Mutating a minibinder against a bacterial L-PSP-like protein

A binder for this site has to cover exposed hydrophobic side chains that lie among acidic and basic ones, across both helices and loops. Burying the former tends to strip water from the latter, which then need polar partners. The target is a bacterial endoribonuclease L-PSP/chorismate mutase-like domain-containing protein, and the binder is a 69-residue minibinder. All structures and binding effects here are computed, not measured.

Target sequence: MSASLHGQPVPQGDYIPAKRHGGLIFTSGMTPRRNGKLMFTGPVRADVSVEDYRDAVVLACANALAAARGMLGEGEHIAAILSLTVYFAAEPGFIAHSKLADFASQHLRSELGPEGIGSRAAVGVTTLPGNAPVEIQLIAAI

Starting binder: VSLEDLTPEEQKELDQLLQRNWQRSQRRRRQQGGDGDADAAAAEQDPDAPRPGESRIEAFLRRIEERRQ

The two are predicted to dock like this:
């Protein structure tokens, strides 16, 4: 029984969760879903603590990491996260993108150690699919 | 333990945890004041409460790791 049947992201359209080419793995953008269900909805509010969104950011990040790990063969491990891109659907006036994205980076460090910290972009967008507050994609090296 | 390593039962447990806490958070924002104190007290008594700097997901994964040891 393949481990990819548990906890793996379910595609929400005509794409795959991750693509491996050479020693690199590229993930699709992941929202904070469980078994296809979005667990957090609505934009990141400018008038609340960033801590209110920690779980959403960590779940989206964990989904991206799971998608990358699903491309590994036997005995292989993620050697590094090379690039992390974090998109937020944020209300006007929100300016703490980097603090929110730190929740994803901290999760990657806890999972992979120092090599879980790579280059990063944390940006706002008007909307995200399904009214998600956050979407994360990453590039991993094997 | 990582998210993708959870059994179906553990996945349901996590889903329920996340739904409860998100619903509680949404109620707190709509009902400013005393509800915030009640939510803090409930979190303090919750054995599943995360450590400082830890998400609820990370706390859950830590507990599953402890159960398996």
């Amino acid at each position: 029984m393949s481990a990819s049947l548990h906890g793996q992201p379910v595609p929400q359209g005509d794409y795959i969760p991750a693509k491996r080419h050479g020693g690199l793995i590229f993930t699709s953008g992941m929202t904070p879903r469980r078994n296809g269900k979005l667990m957090f909805t609505g934009p990141v509010r400018a008038d609340v603590s960033v801590e209110d969104y920690r779980d959403a950011v960590v779940l989206a990040c964990a989904n991206a990491l799971a998608a990358a790990r699903g491309m590994l063969g036997e005995g292989e491990h993620i050697a590094a996260i090379l690039s992390l891109t974090v998109y937020f659907a944020a209300e006007p006036g929100f300016i703490a993108h980097s603090k929110l994205a730190d929740f994803a980076s901290q999760h990657l460090r806890s999972e992979l150690g120092p090599e879980g910290i790579g280059s990063r972009a944390a940006v706002g967008v008007t909307t995200l699919p399904g009214n998600a507050p956050v979407e994360i994609q990453l590039i991993a090296a094997i | 333990v990582s998210l993708e390593d959870l059994t179906p039962e553990e996945q349901k447990e996590l889903d329920q945890l996340l739904q409860r806490n998100w619903q509680r958070s949404q109620r707190r924002r709509r009902q400013q004041g005393g509800d915030g104190d009640a939510d803090a007290a409930a979190a303090e008594q919750d054995p599943d409460a995360p450590r400082p700097g830890e998400s609820r997901i990370e706390a859950f994964l830590r507990r599953i790791e402890e159960r398996r040891q």

At the start, the binder's N-terminal loop reaches target Ala62, Ala66, Arg69 and Glu111. Its helix 1 runs past target Arg34, Met39, Phe40 and Asp52, and the beginning of its helix 3 meets target Asp55, Val58 and Leu59. All mutations are in the binder, and each mutant is compared with its parent, the best design so far.

L3Q+E4Q changes the N-terminal loop, where Leu3 rests on target Ala62 and Glu4 touches target Gly7 and Ala66 and forms a salt bridge with Arg69. The pair is predicted to be deleterious and is dropped. Gln3 hydrogen-bonds to target Arg34, Gln4 keeps only Gly7, and binder Ser2 loses its hydrogen bonds to target Arg69 and Glu111. Removing a hydrophobic contact and a charge pair together probably loosens the loop.

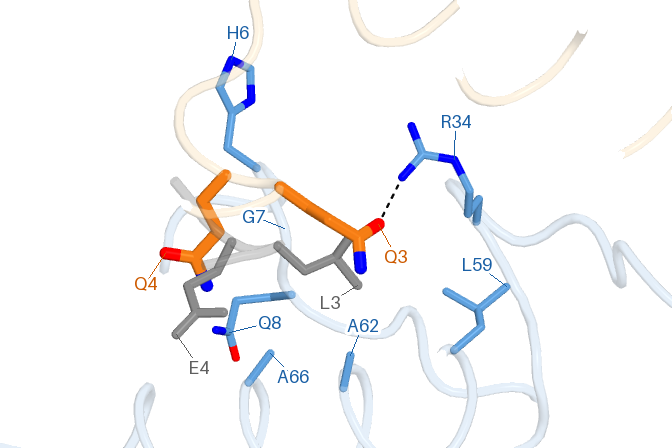
L3Q+E4Q, with old side chains in gray, new ones in orange and target residues, including Gly7, Arg34, Ala62 and Ala66, in blue. Each close-up shows one of several predicted models, with close polar atoms joined by dashes; the discussion ignores those that don't recur across predictions.

Q19E+I57V alters Gln19 in helix 1, which touches target Met39, and Ile57 in helix 3, which lies against target Val58 and Leu59. The modelled interaction gets weaker, and the parent stays. Glu19 trades Met39 for a salt bridge with target Lys37, while Val57 keeps the same partners. Reduced burial at either position could be the cost.

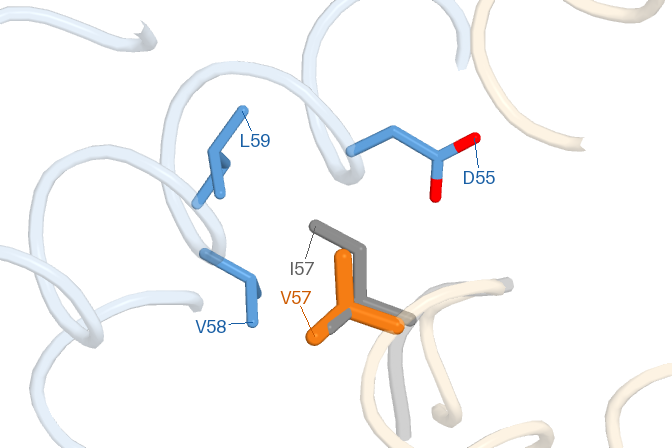
I57V beside target Asp55, Val58 and Leu59.

S2D+E54F replaces two loop residues: Ser2, hydrogen-bonded to target Arg69 and Glu111, and Glu54, which only grazes target Arg54. The mutant is predicted to be strongly deleterious. It has no reliable placement on the target, so its contacts cannot be read. Repulsion between Asp2 and target Glu111 is one possible cause.

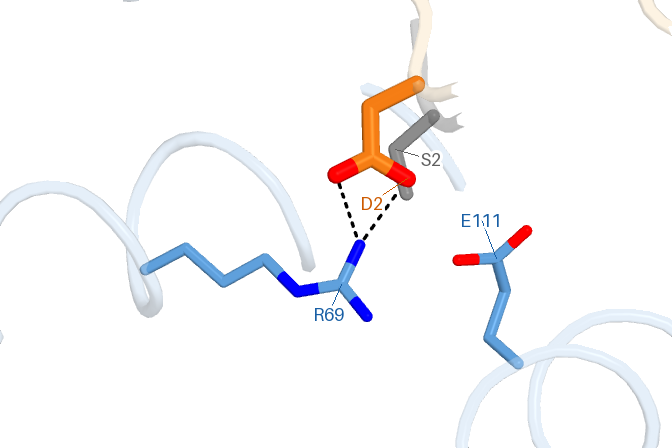
S2D with target Arg69 and Glu111.

Q11Y+I57W puts aromatic rings at Gln11 in helix 1, loosely adjacent to target His6, Gly7, Arg34 and Asn35, and at Ile57, on target Val58 and Leu59. The modelled interaction becomes much weaker, and the binding arrangement is uncertain. Tryptophan may be too large for the space that isoleucine fills, though the tyrosine could also contribute.

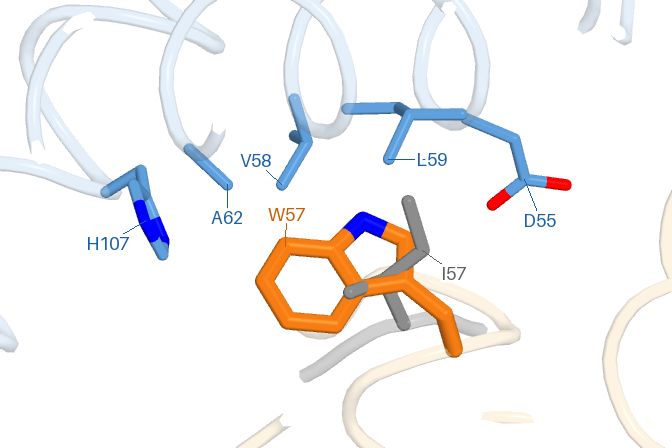
I57W among target Asp55, Val58, Leu59, Ala62 and His107.

In L6Y+S55D, the loop residues replaced are Leu6, which brushes target His6, and Ser55, which sits against target Arg54 and Val58. The predicted effect is severely deleterious, and no dependable complex emerges. A carboxylate at binder position 55 would lie near the target's own Asp55, so repulsion is plausible.

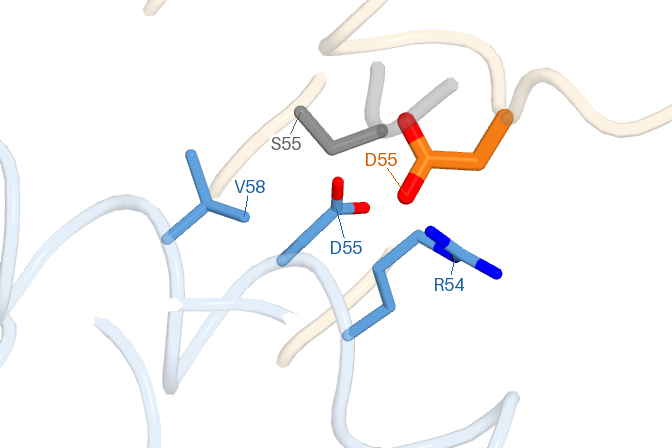
S55D, overlaid on the parent's pose, with target Arg54, Asp55 and Val58.

S2Y+S55E enlarges the serine bonded to target Arg69 and Glu111 and the serine against target Arg54 and Val58. A far weaker modelled interaction results, without a trustworthy docking geometry. Either site may need a small, uncharged residue, but neither is tested alone.

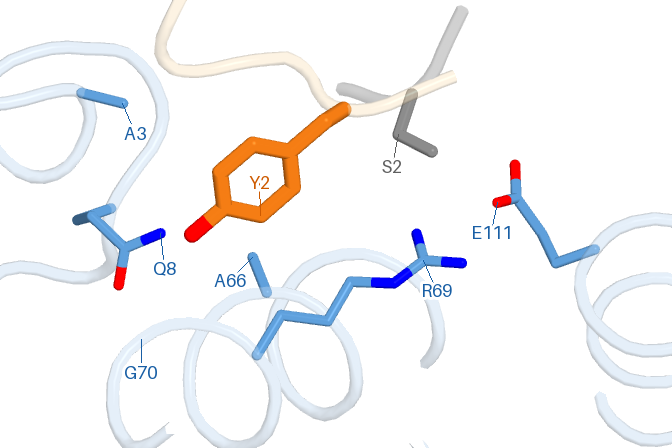
S2Y, overlaid on the parent's pose, near target Ala66, Arg69 and Glu111.

L6Y+P8T changes the binder's neighbors of target His6: Leu6, in light contact, and Pro8, which leans on it from the start of helix 1. This combination is predicted to be highly deleterious, and the starting design remains the parent. The mutant cannot be placed with confidence, so contacts offer no explanation. Both mutants carrying Tyr6 fare badly, but losing a rigid proline may matter too.

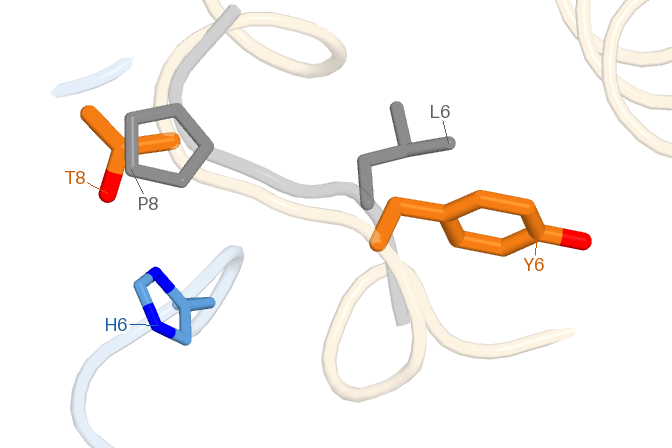
L6Y+P8T, overlaid on the parent's pose, beside target His6.

S25I+D37E changes Ser25 in helix 1, just within reach of target Asp52, and Asp37, a loop residue without a persistent target partner. The modelled interaction gets stronger, and this mutant becomes the parent. Ile25 lies against Asp52, while Glu37 remains unengaged. Binder Arg29 gains a hydrogen bond to target Tyr53, though it also nears the like-charged Arg45, and binder Ile57 gains a backbone hydrogen bond to target Asp55. The larger side chain at 25 may seat the helix better, but its effect is not separated from that of D37E.

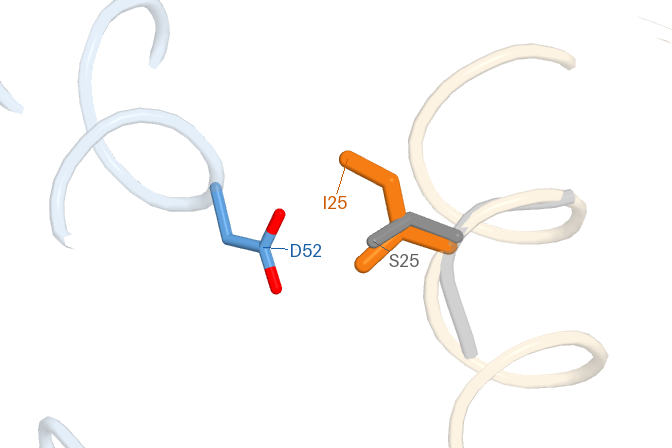
S25I next to target Asp52.

L3I+Q11S reshapes Leu3, on target Ala62, and shortens Gln11, which in this parent rests against target Arg34. The pair is predicted to be beneficial and is carried forward as the new parent. Ile3 touches target Asn63 as well as Ala62, and Ser11 hydrogen-bonds to Arg34. A β-branched side chain may fit this helical surface better, and a short hydroxyl may suit the arginine, with the share of each unknown.

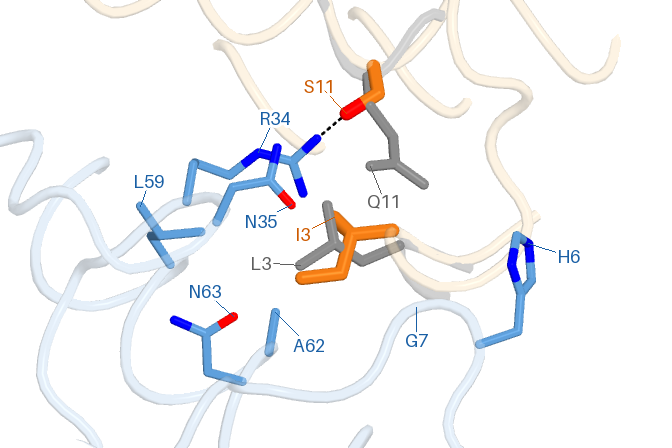
L3I+Q11S with target Arg34, Asn35, Ala62 and Asn63.

W22K+R56T replaces Trp22 in helix 1, which covers target Phe40 and Tyr53, and Arg56 in helix 3, which touches target Asp55 and makes a backbone hydrogen bond to it. The prediction is neutral, so the parent is kept. Lys22 retains Phe40 and bonds to the backbone of target Met39. Thr56 keeps the backbone bond and adds a side-chain bond to Asp55. New polar contacts may offset the lost packing, which includes that of binder Arg29 on target Tyr53.

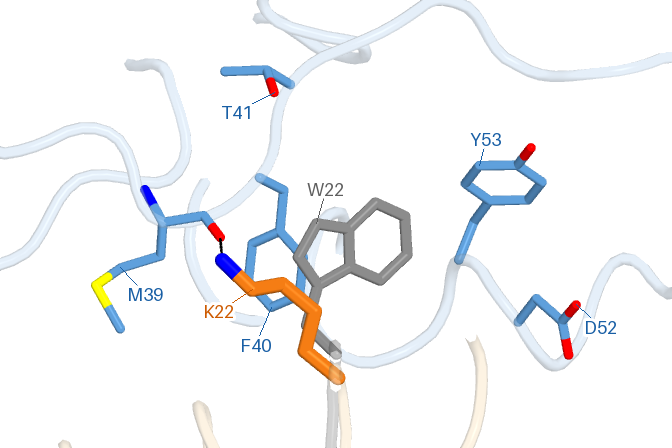
W22K near target Met39, Phe40 and Tyr53.

Q19E+I57V returns on the current parent, where Gln19 touches target Met39 and Ile57 contacts target Asp55, Val58 and Leu59. Here the modelled interaction is about unchanged, and the pair is not kept. Glu19 pairs with target Lys37 while holding Met39, and Val57 keeps only Val58 and the backbone bond to Asp55. The salt bridge may balance the lost packing. The same pair was predicted to be deleterious earlier, so the background appears to matter.

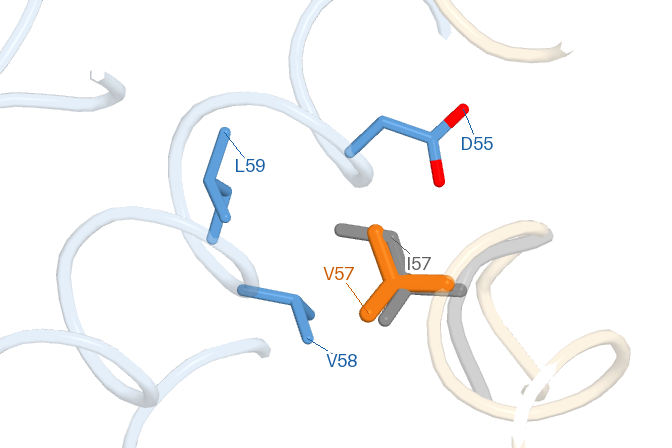
I57V in this background, with target Asp55, Val58 and Leu59.

E4W+G34E replaces Glu4, the salt-bridge partner of target Arg69, and Gly34, a loop residue with no regular target contact. It is predicted to be deleterious. Trp4 spreads over target Gly7, Gln8, Pro9 and Ala66, and Glu34 finds no partner. The salt bridge disappears, as do the bonds from binder Ser2 to target Arg69 and Glu111, suggesting that extra surface does not replace this polar network.

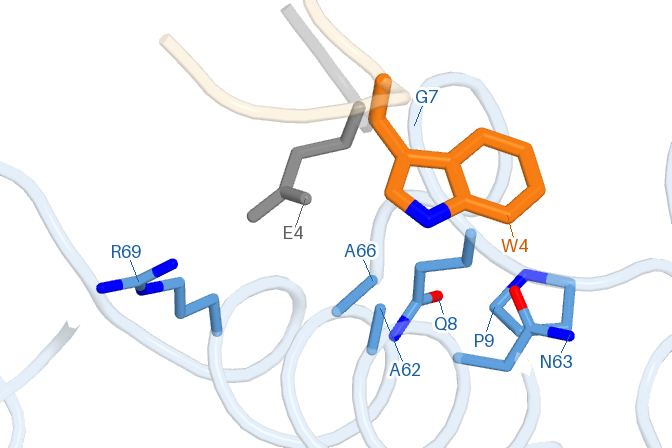
E4W with target Gly7, Gln8, Pro9, Ala66 and Arg69.

L18I+A41L changes Leu18 in helix 1, against target Asp55, and Ala41 in helix 2, which makes no lasting target contact. Predicted binding hardly moves, and the parent stands. Ile18 contacts target Met39 and Phe40 instead, Leu41 stays unengaged, and binder Leu6 gains a backbone hydrogen bond to target His6. This looks like an even exchange of packing partners.

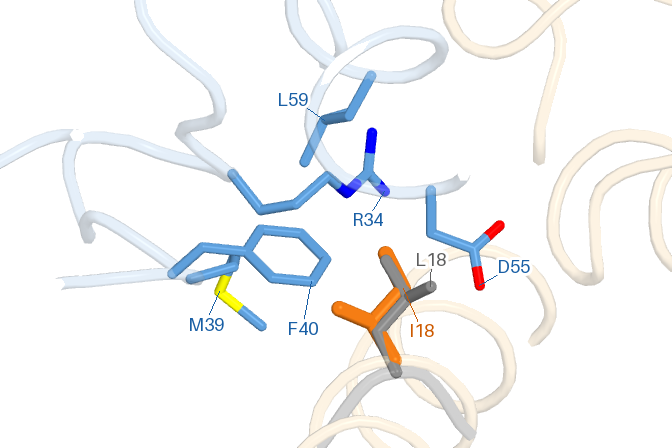
L18I among target Met39, Phe40, Asp55 and Leu59.

Q19E+E66A adds a charge at Gln19, on target Met39, and removes one at Glu66 in helix 3, which has no consistent target partner. The mutant is predicted to be neutral and is set aside. Glu19 keeps Met39 and forms a salt bridge with target Lys37, while Ala66 remains out of contact. An exposed charge pair may only just repay the cost of shedding water.

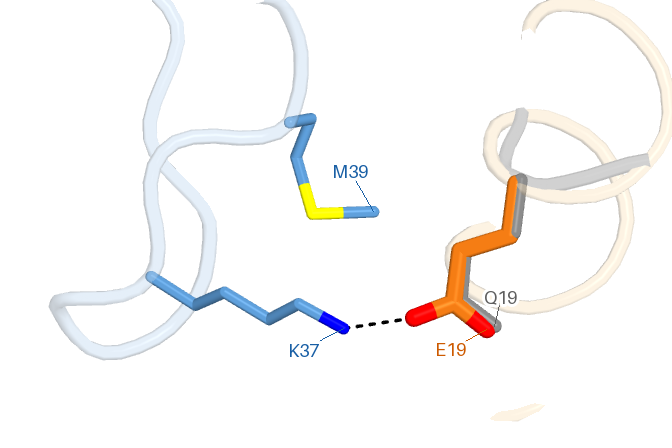
Q19E with target Lys37 and Met39.

W22N+R56Y exchanges Trp22, over target Phe40 and Tyr53, and Arg56, on target Asp55. The modelled interaction gets much weaker. Asn22 touches Phe40 and bonds to the backbone of target Thr41, and Tyr56 preserves the Asp55 contacts. Farther off, binder Ser2 loses target Arg69 and Glu111, and binder Ile3 leaves target Ala62. The local contacts do not explain so large a drop, but the distant losses suggest that the binder shifts.

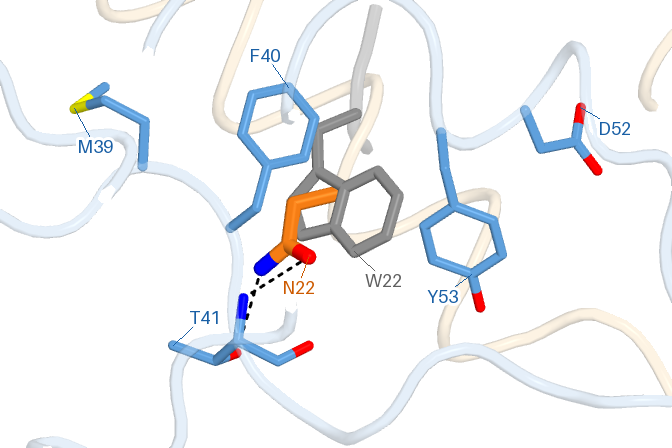
W22N near target Phe40, Thr41 and Tyr53.

V1H+S11E alters the terminal Val1, at the fringe of target Glu111, and Ser11, hydrogen-bonded to target Arg34. The predicted effect is deleterious. His1 stays marginal, and Glu11 bonds to target His6 instead of pairing with the arginine. Losing the serine's bond may be responsible, even though binder Leu14 now reaches Arg34.

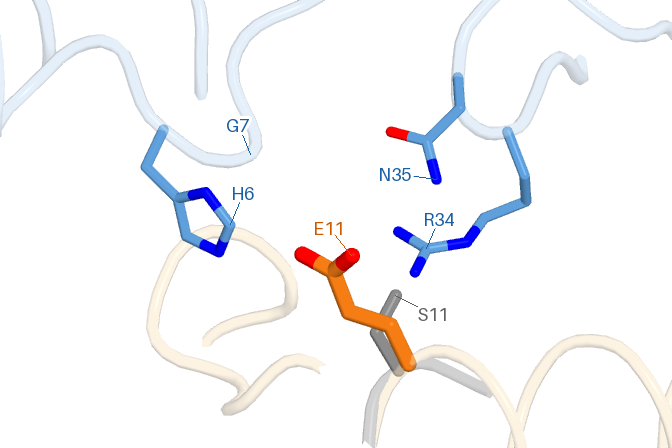
S11E with target His6, Gly7, Arg34 and Asn35.

L18I+W22K combines mutations one turn apart in helix 1, at Leu18, on target Asp55, and Trp22, on target Phe40 and Tyr53. The modelled interaction stays about the same, and neither is adopted. Ile18 meets target Met39 and Phe40, while Lys22 touches Phe40 and bonds to the Met39 backbone. Binder Arg29 loses its hold on target Tyr53, so gains along the target loop may simply cancel losses on its helix.

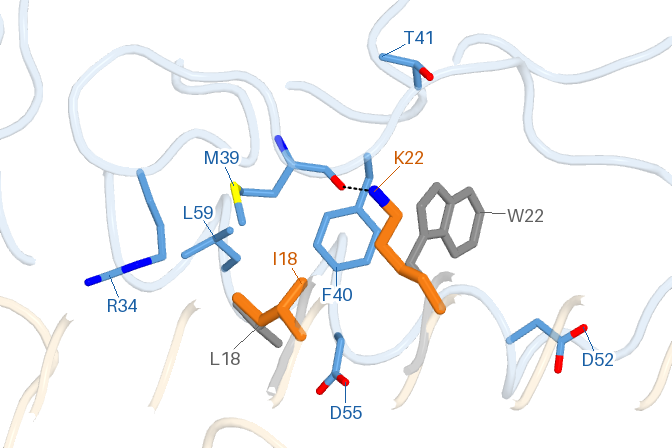
L18I+W22K with target Arg34, Met39, Phe40 and Asp55.

E4M+W22K removes the charge of Glu4, paired with target Arg69, and the ring of Trp22, against target Phe40 and Tyr53. The mutant is predicted to be deleterious. Met4 lies along target Ala66 and Arg69 without a salt bridge, Lys22 only skims target Met39, and binder Ser2 loses target Glu111. Since other mutants with W22K are neutral, E4M is the likelier cause.

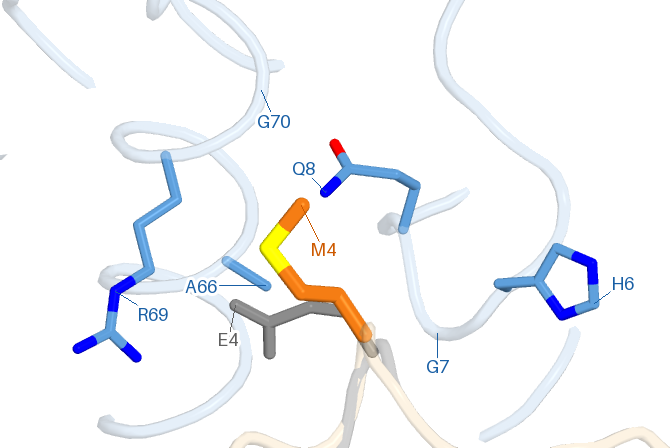
E4M near target Gly7, Ala66 and Arg69.

Q19E+W22K places opposite charges at Gln19, on target Met39, and Trp22, on target Phe40 and Tyr53. It is predicted to be neutral, leaving the parent in place. Glu19 has no stable target partner, and Lys22 scarcely reaches Met39. Binder Ser11 and Leu14 gain contacts with target Arg34, and binder Leu18 with Met39, which may compensate.

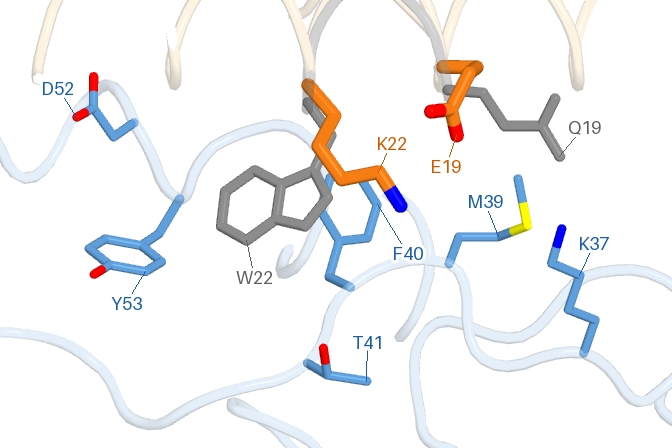
Q19E+W22K with target Lys37, Met39, Phe40 and Tyr53.

The best design overall carries L3I+Q11S+S25I+D37E. Its modelled interaction is much stronger than that of the starting design, and its interface is predicted with confidence.

Final binder: VSIEDLTPEESKELDQLLQRNWQRIQRRRRQQGGDGEADAAAAEQDPDAPRPGESRIEAFLRRIEERRQ

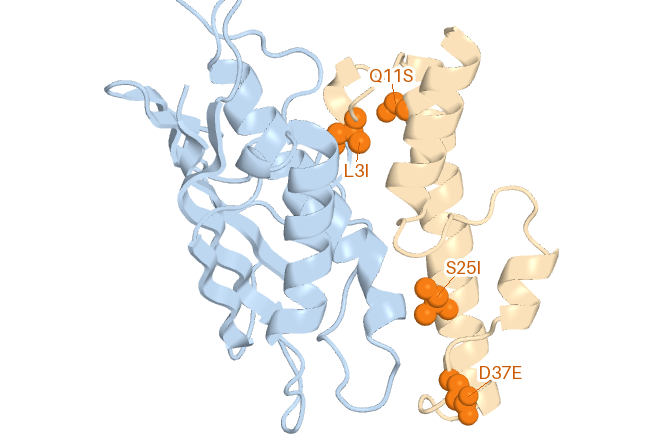
The whole final complex, with the target in pale blue, the binder in pale orange and the side chains of L3I+Q11S+S25I+D37E as orange spheres.

For this target, the predictions favor an N-terminal loop with a small hydroxyl at binder position 2 for target Arg69 and Glu111, a branched hydrophobic residue at 3 for Ala62 and Asn63, and a carboxylate at 4 for Arg69. Along helix 1, the favored design offers Ser11 and Asp15 to target Arg34, and Ile25, Arg28 and Arg29 to target Asp52, with Arg29 also bonding to target Tyr53. Around the start of helix 3, it places a small Ser55 against target Arg54 and Val58, backbone hydrogen bonds from positions 56 and 57 on target Asp55, an aliphatic Ile57 on target Val58 and Leu59, and Glu58 on target His107. Binder Asp15, Arg28, Arg29 and Glu58 are never mutated, so their roles rest on the modelled structure alone.

Binder positions 18, 19 and 22 are more forgiving: isoleucine, glutamate and lysine, respectively, can be accommodated but bring no predicted gain. Because the mutations come in pairs, the warnings are provisional. The predictions favor keeping Ser2 and Glu4, and avoiding acids at 11 and 55, the aromatic pair Q11Y+I57W, tyrosine at 6 and the combination W22N+R56Y.